The target is the bacterial molybdopterin synthase sulfur carrier subunit.

Target sequence: MLRIRFFGSIREQLQTSSIDVEYAGEETVSDLMAKLIEKGERWLILEEQDVLVAVNMTLCGKDAVINSGDELAFFPPVTGG

Starting nanobody sequence: DVQLVESGGGLVQAGGSLRLSCAASGFTFSDYDMYWGRQAPGKGREWVSGIDAGDDFRAYASSVKGRFTISRDNAKNTLYLQMNNLKPEDTALYYCAKDNYGDPKQPLYWGQGTQVTVSS

Structure prediction before any mutation:
């Protein structure tokens, strides 16, 4: 199982603060994101915004490796001022 | 109106520590996710750390994890950043930020910043 938390505008758009997802052998964050985006509708925000991601409390790139039991968090993009 | 006022910056030797504070007003602080960012001279703003409204989750940029600790005191409407083992590359203007749920024009509201300068 993976736990996925959503922050800020992402949480608002998805109307949920977290989900638990069965780990199905996704290798990277981007693989997981593609699976979530396939849900369509509100989940397209993950494709529409340049979201930031943390794996196990550390901000990382979308090519970061994930494993069963990991906790992910998606944050709104950082923009200047 | 929303106000975020950062303080606690200064000049410090490498290896030293500082604690930044962000005094929040104009909104219900305990309802909002909060963040720290920083901007070094001539560079773009970098995400440093985030904490959720209920203080159930904290996250850090890899460059600061293990050295910096984000925290919040919802009774005092204050966000903190404890910075230990400071390095010259930590030199930057540090900003706190409030999440602006549902505002497509400004997803984050940023304070004015407090300067941290780390000498070698």
């Amino acid at each position: 199982m993976l736990r996925i938390r959503f922050f800020g505008s992402i949480r608002e758009q998805l109307q949920t603060s977290s989900i638990d997802v069965e780990y199905a052998g996704e290798e990277t964050v981007s693989d997981l994101m593609a699976k979530l985006i396939e849900k369509g509708e509100r989940w397209l925000i993950l494709e529409e915004q340049d979201v930031l991601v943390a794996v196990n409390m550390t901000l990382c790139g979308k090519d970061a490796v994930i494993n069963s039991g990991d906790e992910l968090a998606f944050f709104p993009p950082v923009t200047g001022g | 109106d929303v106000q975020l006022v950062e303080s606690g910056g200064g000049l410090v030797q490498a290896g030293g520590s500082l604690r930044l504070s962000c005094a929040a007003s104009g909104f219900t602080f305990s309802d909002y996710d909060m963040y720290w960012g920083r901007q070094a001279p001539g560079k773009g703003r970098e995400w440093v750390s985030g904490i959720d409204a209920g203080d159930d989750f904290r996250a850090y940029a890899s460059s600061v994890k293990g050295r910096f600790t984000i925290s919040r005191d919802n009774a005092k409407n204050t966000l903190y950043l404890q910075m230990n083992n400071l390095k010259p590359e930590d030199t930057a203007l540090y900003y706190c930020a409030k999440d602006n749920y549902g505002d497509p024009k400004q997803p984050l509201y940023w304070g004015q910043g407090t300067q941290v300068t780390v000498s070698s």

Nothing here is measured: every structure and outcome is a computed prediction.

## Step 1: F57L and A59V

In the binder's CDR2, F57 lies against target R5, F7, M57, E71 and A73, while A59 touches target M57 and F75. With F57L and A59V the ranking hardly moves, so the starting design remains the baseline. L57 loses target E71 and A73, and V59 keeps alanine's partners. Other hydrophobic side chains appear tolerable here, at least as a pair.

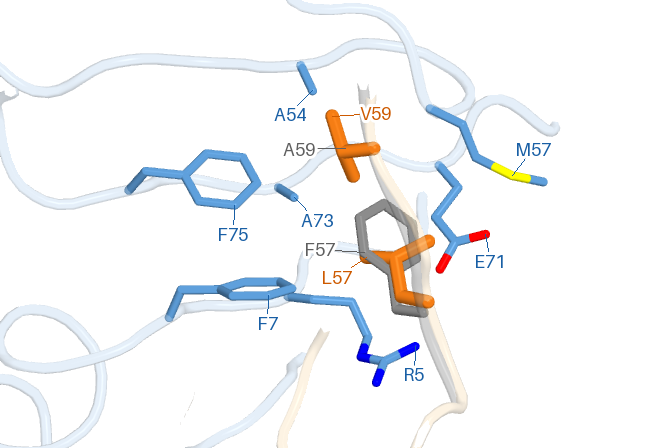
F57L and A59V near target F7, M57 and F75, with old side chains gray, new ones orange and target residues blue. These views use one predicted model apiece and draw its polar contacts as dashes; the text goes by what most predictions agree on, which may be fewer bonds.

## Step 2: D33N and R58M

D33 in CDR1 forms a salt bridge with target R11, touches F7 and hydrogen-bonds to the G8 backbone. Binder R58 only grazes target M57. The double mutant ranks lower. It cannot be placed reliably on the target, perhaps because neutral asparagine cannot keep the salt bridge.

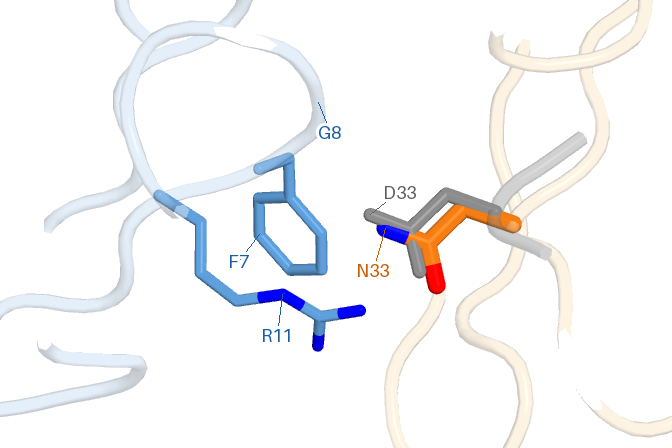
D33N beside target F7, G8 and R11.

## Step 3: F57Y and Y101L

Binder F57 covers the target strands around F7, while Y101 in CDR3 touches target G8 and E12 and hydrogen-bonds to R11. The modelled interface improves, and both mutations enter the baseline. Y57 keeps the ring's contacts and adds a hydrogen bond to the target M57 backbone, while L101 retains G8 and E12 but loses the R11 bond. The new hydroxyl may explain the gain, though neither mutation is tested alone.

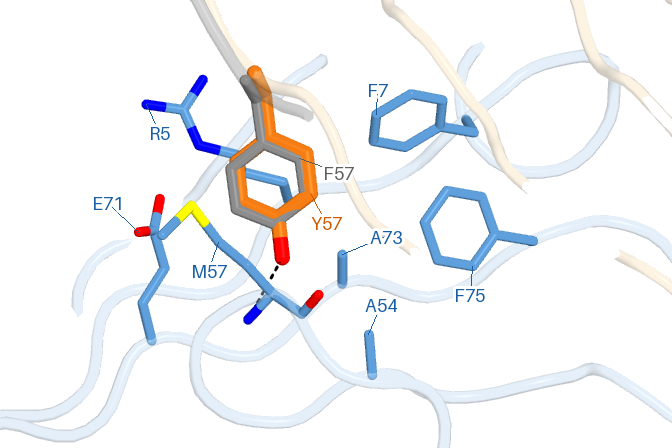
F57Y among target R5, F7, M57, E71 and A73.

## Step 4: Y35W and Y57D

Y35 in CDR1 rests against target F7 and F75, next to the strand surface under binder Y57. The calculation strongly disfavors this pair. No dependable arrangement emerges. Tryptophan may be too bulky, and aspartate would bring a negative charge near target E71.

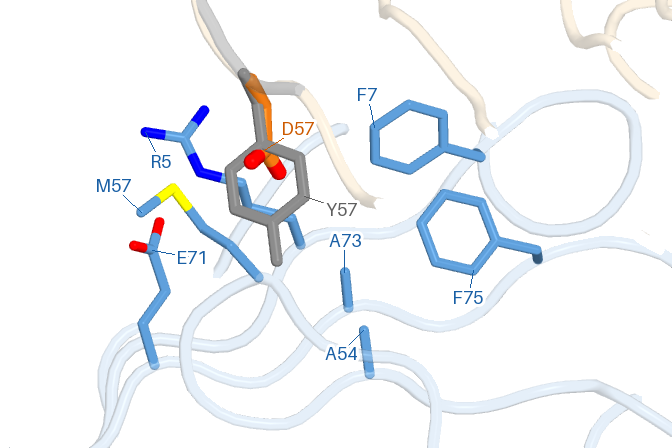
Y57D laid onto the earlier design's pose, near target F7, M57 and E71.

## Step 5: L101S and Q106N

In CDR3, L101 touches target G8 and E12, and Q106 has no lasting contact. The predicted effect is neutral, leaving the baseline unchanged. S101 meets target S9 and E12, while N106 stays unengaged, suggesting that position 101 does not need a large hydrophobic group.

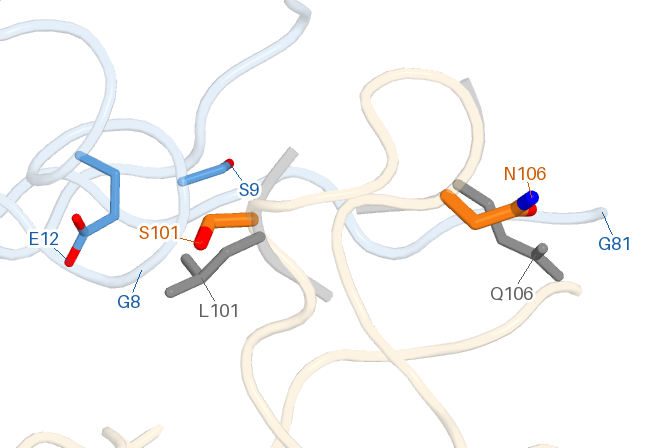
L101S and Q106N with target G8, S9, E12 and G81.

## Step 6: Y57P

Binder Y57 spans target R5, F7, M57, E71 and A73. With proline in its place, the design comes out far behind in the prediction. P57 reaches only target R5 and F7, and the hydrogen bond to M57 disappears. Proline probably covers too little surface and may also distort CDR2.

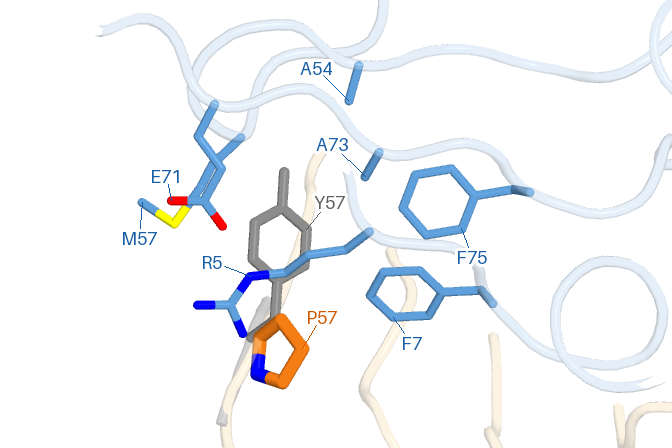
Y57P against target R5, F7, M57, E71 and A73.

## Step 7: A53L and P107Y

A53 in CDR2 makes no consistent contact, while P107 in CDR3 meets target loop residues P76 and P77. This variant ranks higher and becomes the baseline. Y107 keeps those prolines and extends to target Q49, whereas L53 merely brushes target R11. The ring's longer reach is a plausible cause, although the mutations are not separated.

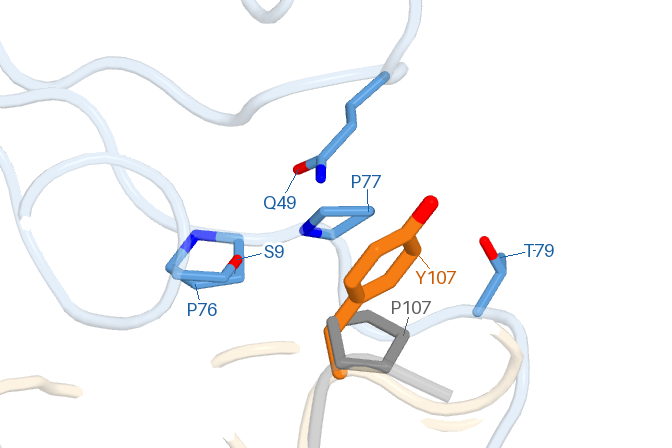
P107Y beside target Q49, P76 and P77.

## Step 8: Y57P and Y107P

Prolines replace binder Y57, on the target strands, and Y107, against target Q49, P76 and P77. The modelled interface deteriorates sharply. P57 only skims target M57, and P107 holds just P77. Lost aromatic coverage at both sites is the likely reason, consistent with step 6.

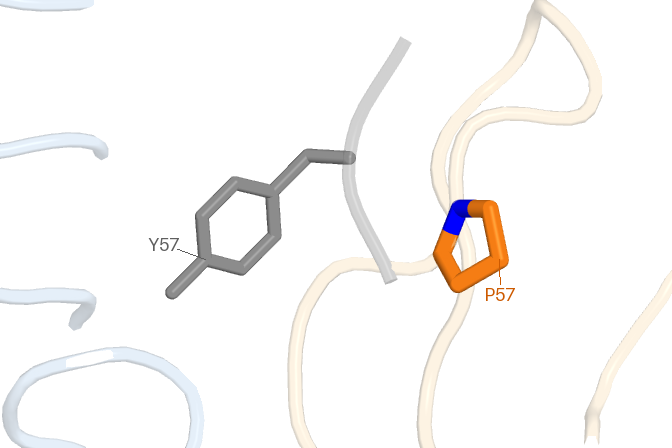
Y57P with the old binder laid onto the new pose, where no target residue is near enough to draw.

## Step 9: D99M and L108F

In CDR3, D99 sits against target G8, and L108 lightly touches target P77. The predicted effect is strongly negative. M99 contacts target G8 and P76, and F108 covers P76 through V78, but binder Y107 loses target Q49 and P76, and binder Y35 loses F7. The new side chains may displace their neighbors, or the charge near target R11 may be missed.

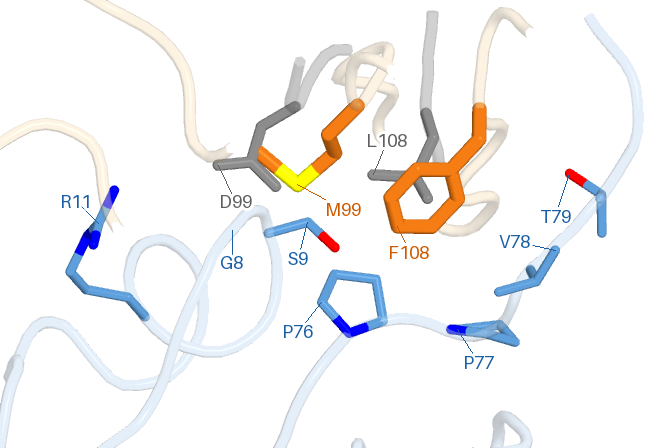
D99M and L108F near target G8, R11, P76, P77 and V78.

## Step 10: L108Y

Binder L108, in marginal contact with target P77, now changes alone. L108Y comes out ahead in the prediction and is carried forward. Y108 lies along target P76, P77 and V78 and hydrogen-bonds to the P76 backbone. Binder D99 gains a salt bridge with target R11, though some hydrogen bonds elsewhere lapse. Tyrosine likely suits this loop because its ring can stack on prolines while its hydroxyl reaches exposed backbone.

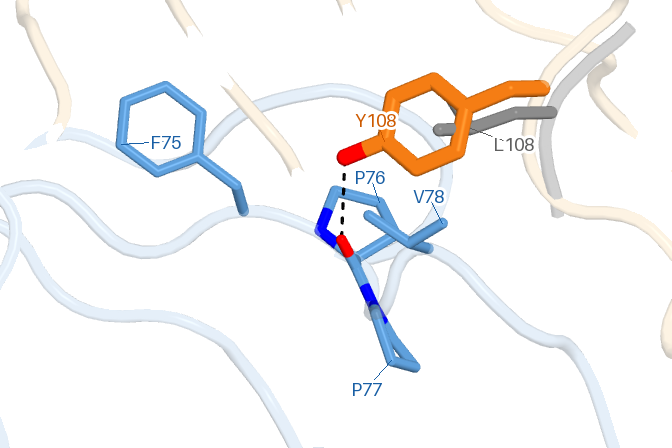
L108Y alongside target F75, P76, P77 and V78.

## Step 11: Y57F and Y108L

Binder Y57, on the strands, and Y108, on the proline loop, revert to their starting residues. The result ranks far lower. F57 keeps the same partners, but L108 loses the target P76 hydrogen bond and scarcely reaches P77 and V78. Together with step 10, this points toward position 108, without excluding a cost at 57.

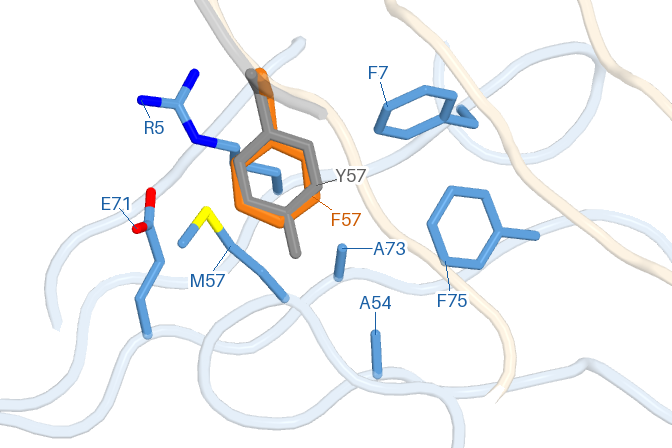
Y57F among target R5, F7, M57, E71 and A73.

## Step 12: D33E and Y35P

In CDR1, D33 pairs with target R11 and touches F7, while Y35 contacts target F7 and F75. These mutations are heavily disfavored by the calculation. E33 preserves the salt bridge, but P35 has no stable contact, so the missing ring or proline's backbone constraint seems the likelier cause.

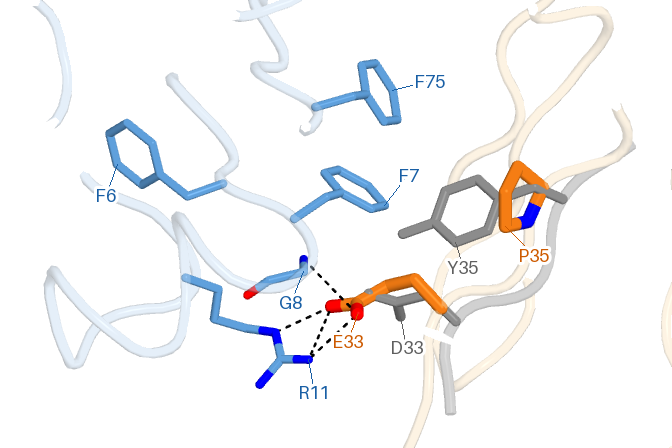
D33E and Y35P near target F7, R11 and F75.

## Step 13: D33I and Y57N

The mutations replace binder D33, partner of target R11, and binder Y57, which covers target F7 and M57. The design falls far behind in the prediction. Its placement is uncertain, plausibly because a charge pair and a broad aromatic contact go together.

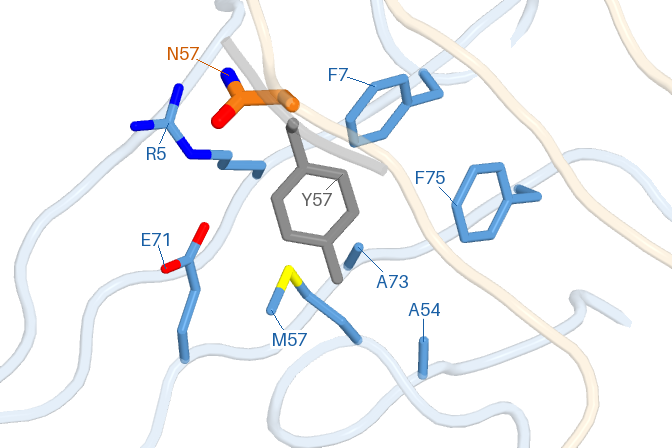
Y57N with target R5, F7, M57 and E71.

## Step 14: Y57P and Y108L

Binder Y57 lies across the target strands, and Y108 follows target P76 through V78. Replacing both has a large negative predicted effect. P57 retains only target R5 and F7, and L108 hardly meets the loop. The losses seen in steps 6 and 11 probably combine here.

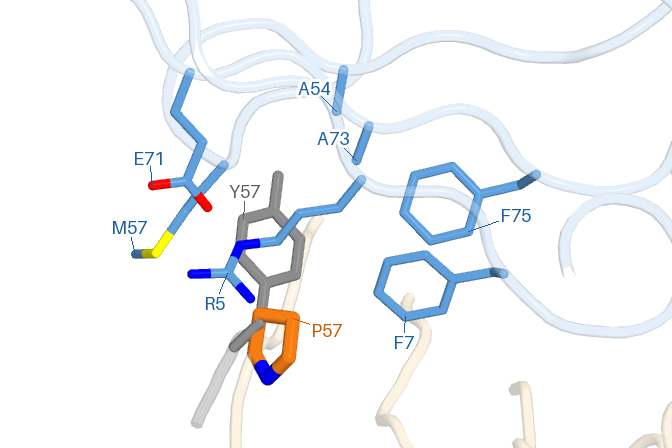
Y57P beside target R5, F7 and M57.

## Step 15: Y35L and D52S

Binder Y35 touches target F7 and F75, and D52 in CDR2 also meets F7. The modelled interface deteriorates. S52 still reaches target F7, but L35 makes no persistent contact, suggesting that leucine is too short to stand in for the ring.

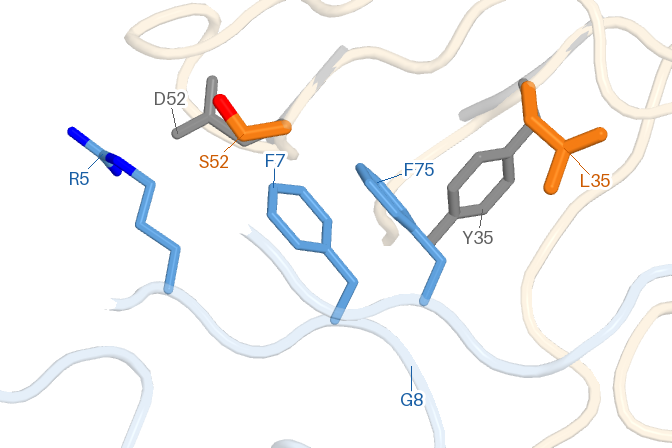
Y35L and D52S near target R5, F7 and F75.

## Step 16: Y108V

Binder Y108 lines the target's proline loop and bonds to the P76 backbone. Y108V alone ranks much lower. Valine loses that bond and only grazes target P77 and V78, while the salt bridge from binder D99 to target R11 also disappears. A small hydrophobic group appears insufficient here.

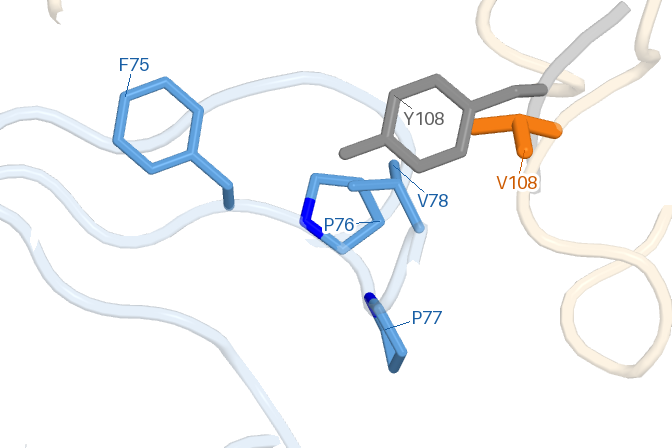
Y108V beside target P76, P77 and V78.

## Step 17: D33V and Y57D

Binder D33 bridges to target R11, and Y57 covers the patch around target F7 and M57. The calculation strongly disfavors the substitutions. No trustworthy complex results, so the explanation is tentative: valine cannot pair with arginine, and aspartate is a poor cover for nonpolar surface.

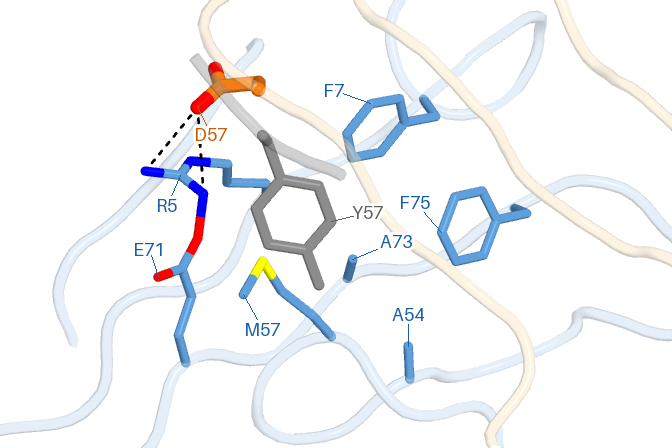
Y57D among target F7, M57, E71 and A73.

## Step 18: K105R and Y107R

In CDR3, K105 brushes target G80 and G81, while Y107 now contacts target Q49, P76, P77, T79 and G80. The arginine pair comes out behind in the prediction. R105 finds no regular partner. R107 hydrogen-bonds to target Q49 and keeps P76 but loses the rest, so a polar bond seems not to repay the lost ring.

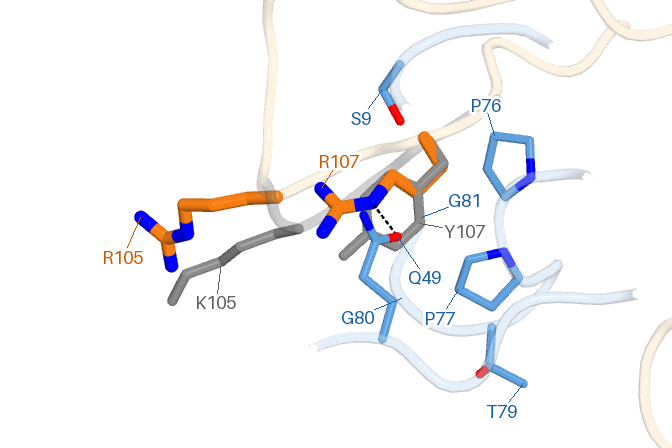
Y107R and K105R near target Q49, P76, P77 and G80.

## Step 19: D33L and P104Q

Binder D33 contacts target F7 and R11, while P104 in CDR3 just reaches target G80 and G81. The modelled interface deteriorates greatly. L33 still touches target F7, and Q104 has no firm contact. Binder positions 33 and 99 both lose their salt bridges to target R11, making the missing charge the leading explanation.

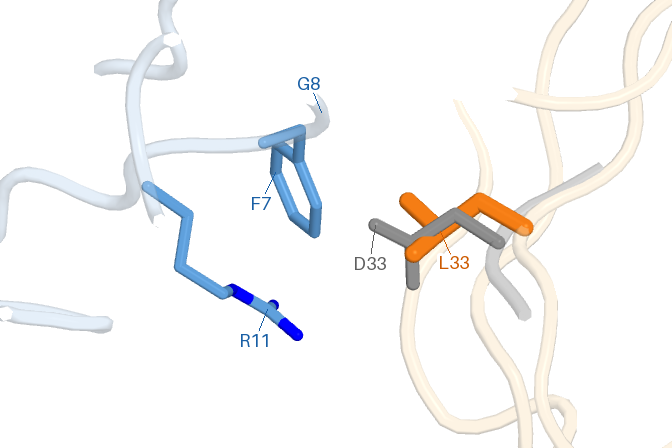
D33L beside target F7, G8 and R11.

## The final design

The best design is the baseline from step 10, carrying A53L, F57Y, Y101L, P107Y and L108Y. It ranks far higher than the start, and its interface is predicted with confidence.

Final sequence: DVQLVESGGGLVQAGGSLRLSCAASGFTFSDYDMYWGRQAPGKGREWVSGIDLGDDYRAYASSVKGRFTISRDNAKNTLYLQMNNLKPEDTALYYCAKDNLGDPKQYYYWGQGTQVTVSS

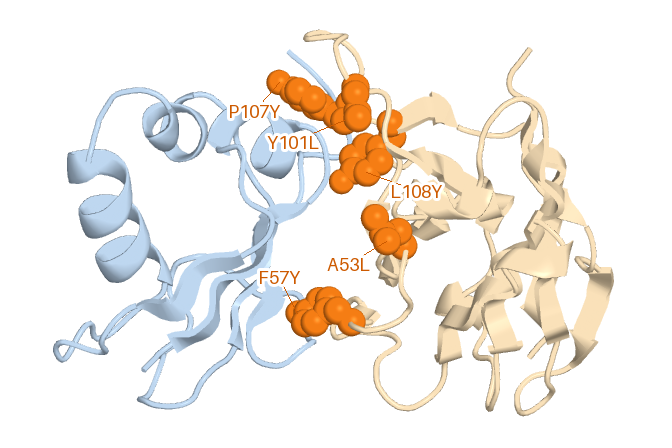
The final complex, with the target pale blue, the binder pale orange and side chains that differ from the start as orange spheres.

## What the predictions favor

The predictions favor binder tyrosines at 57, across the target strands around F7 and M57, and at 107 and 108, along the target's proline loop. Single mutations support 57 and 108, although leucine is tolerated at 57 alongside A59V. Paired mutations also suggest keeping an acidic residue at binder 33 for target R11, and tyrosine at 35 for target F7 and F75. Binder D99 shares the R11 pairing, while 101 appears permissive.

The binder's framework contributes through positions never varied: W47 against target L52, L59, F75 and V78, and Y60 through backbone hydrogen bonds with target M57 and L59.

The calculation disfavors designs with proline or short polar residues at binder 57, aliphatic residues at 108, or no negative charge at 33, as well as added bulk that costs neighboring residues their contacts.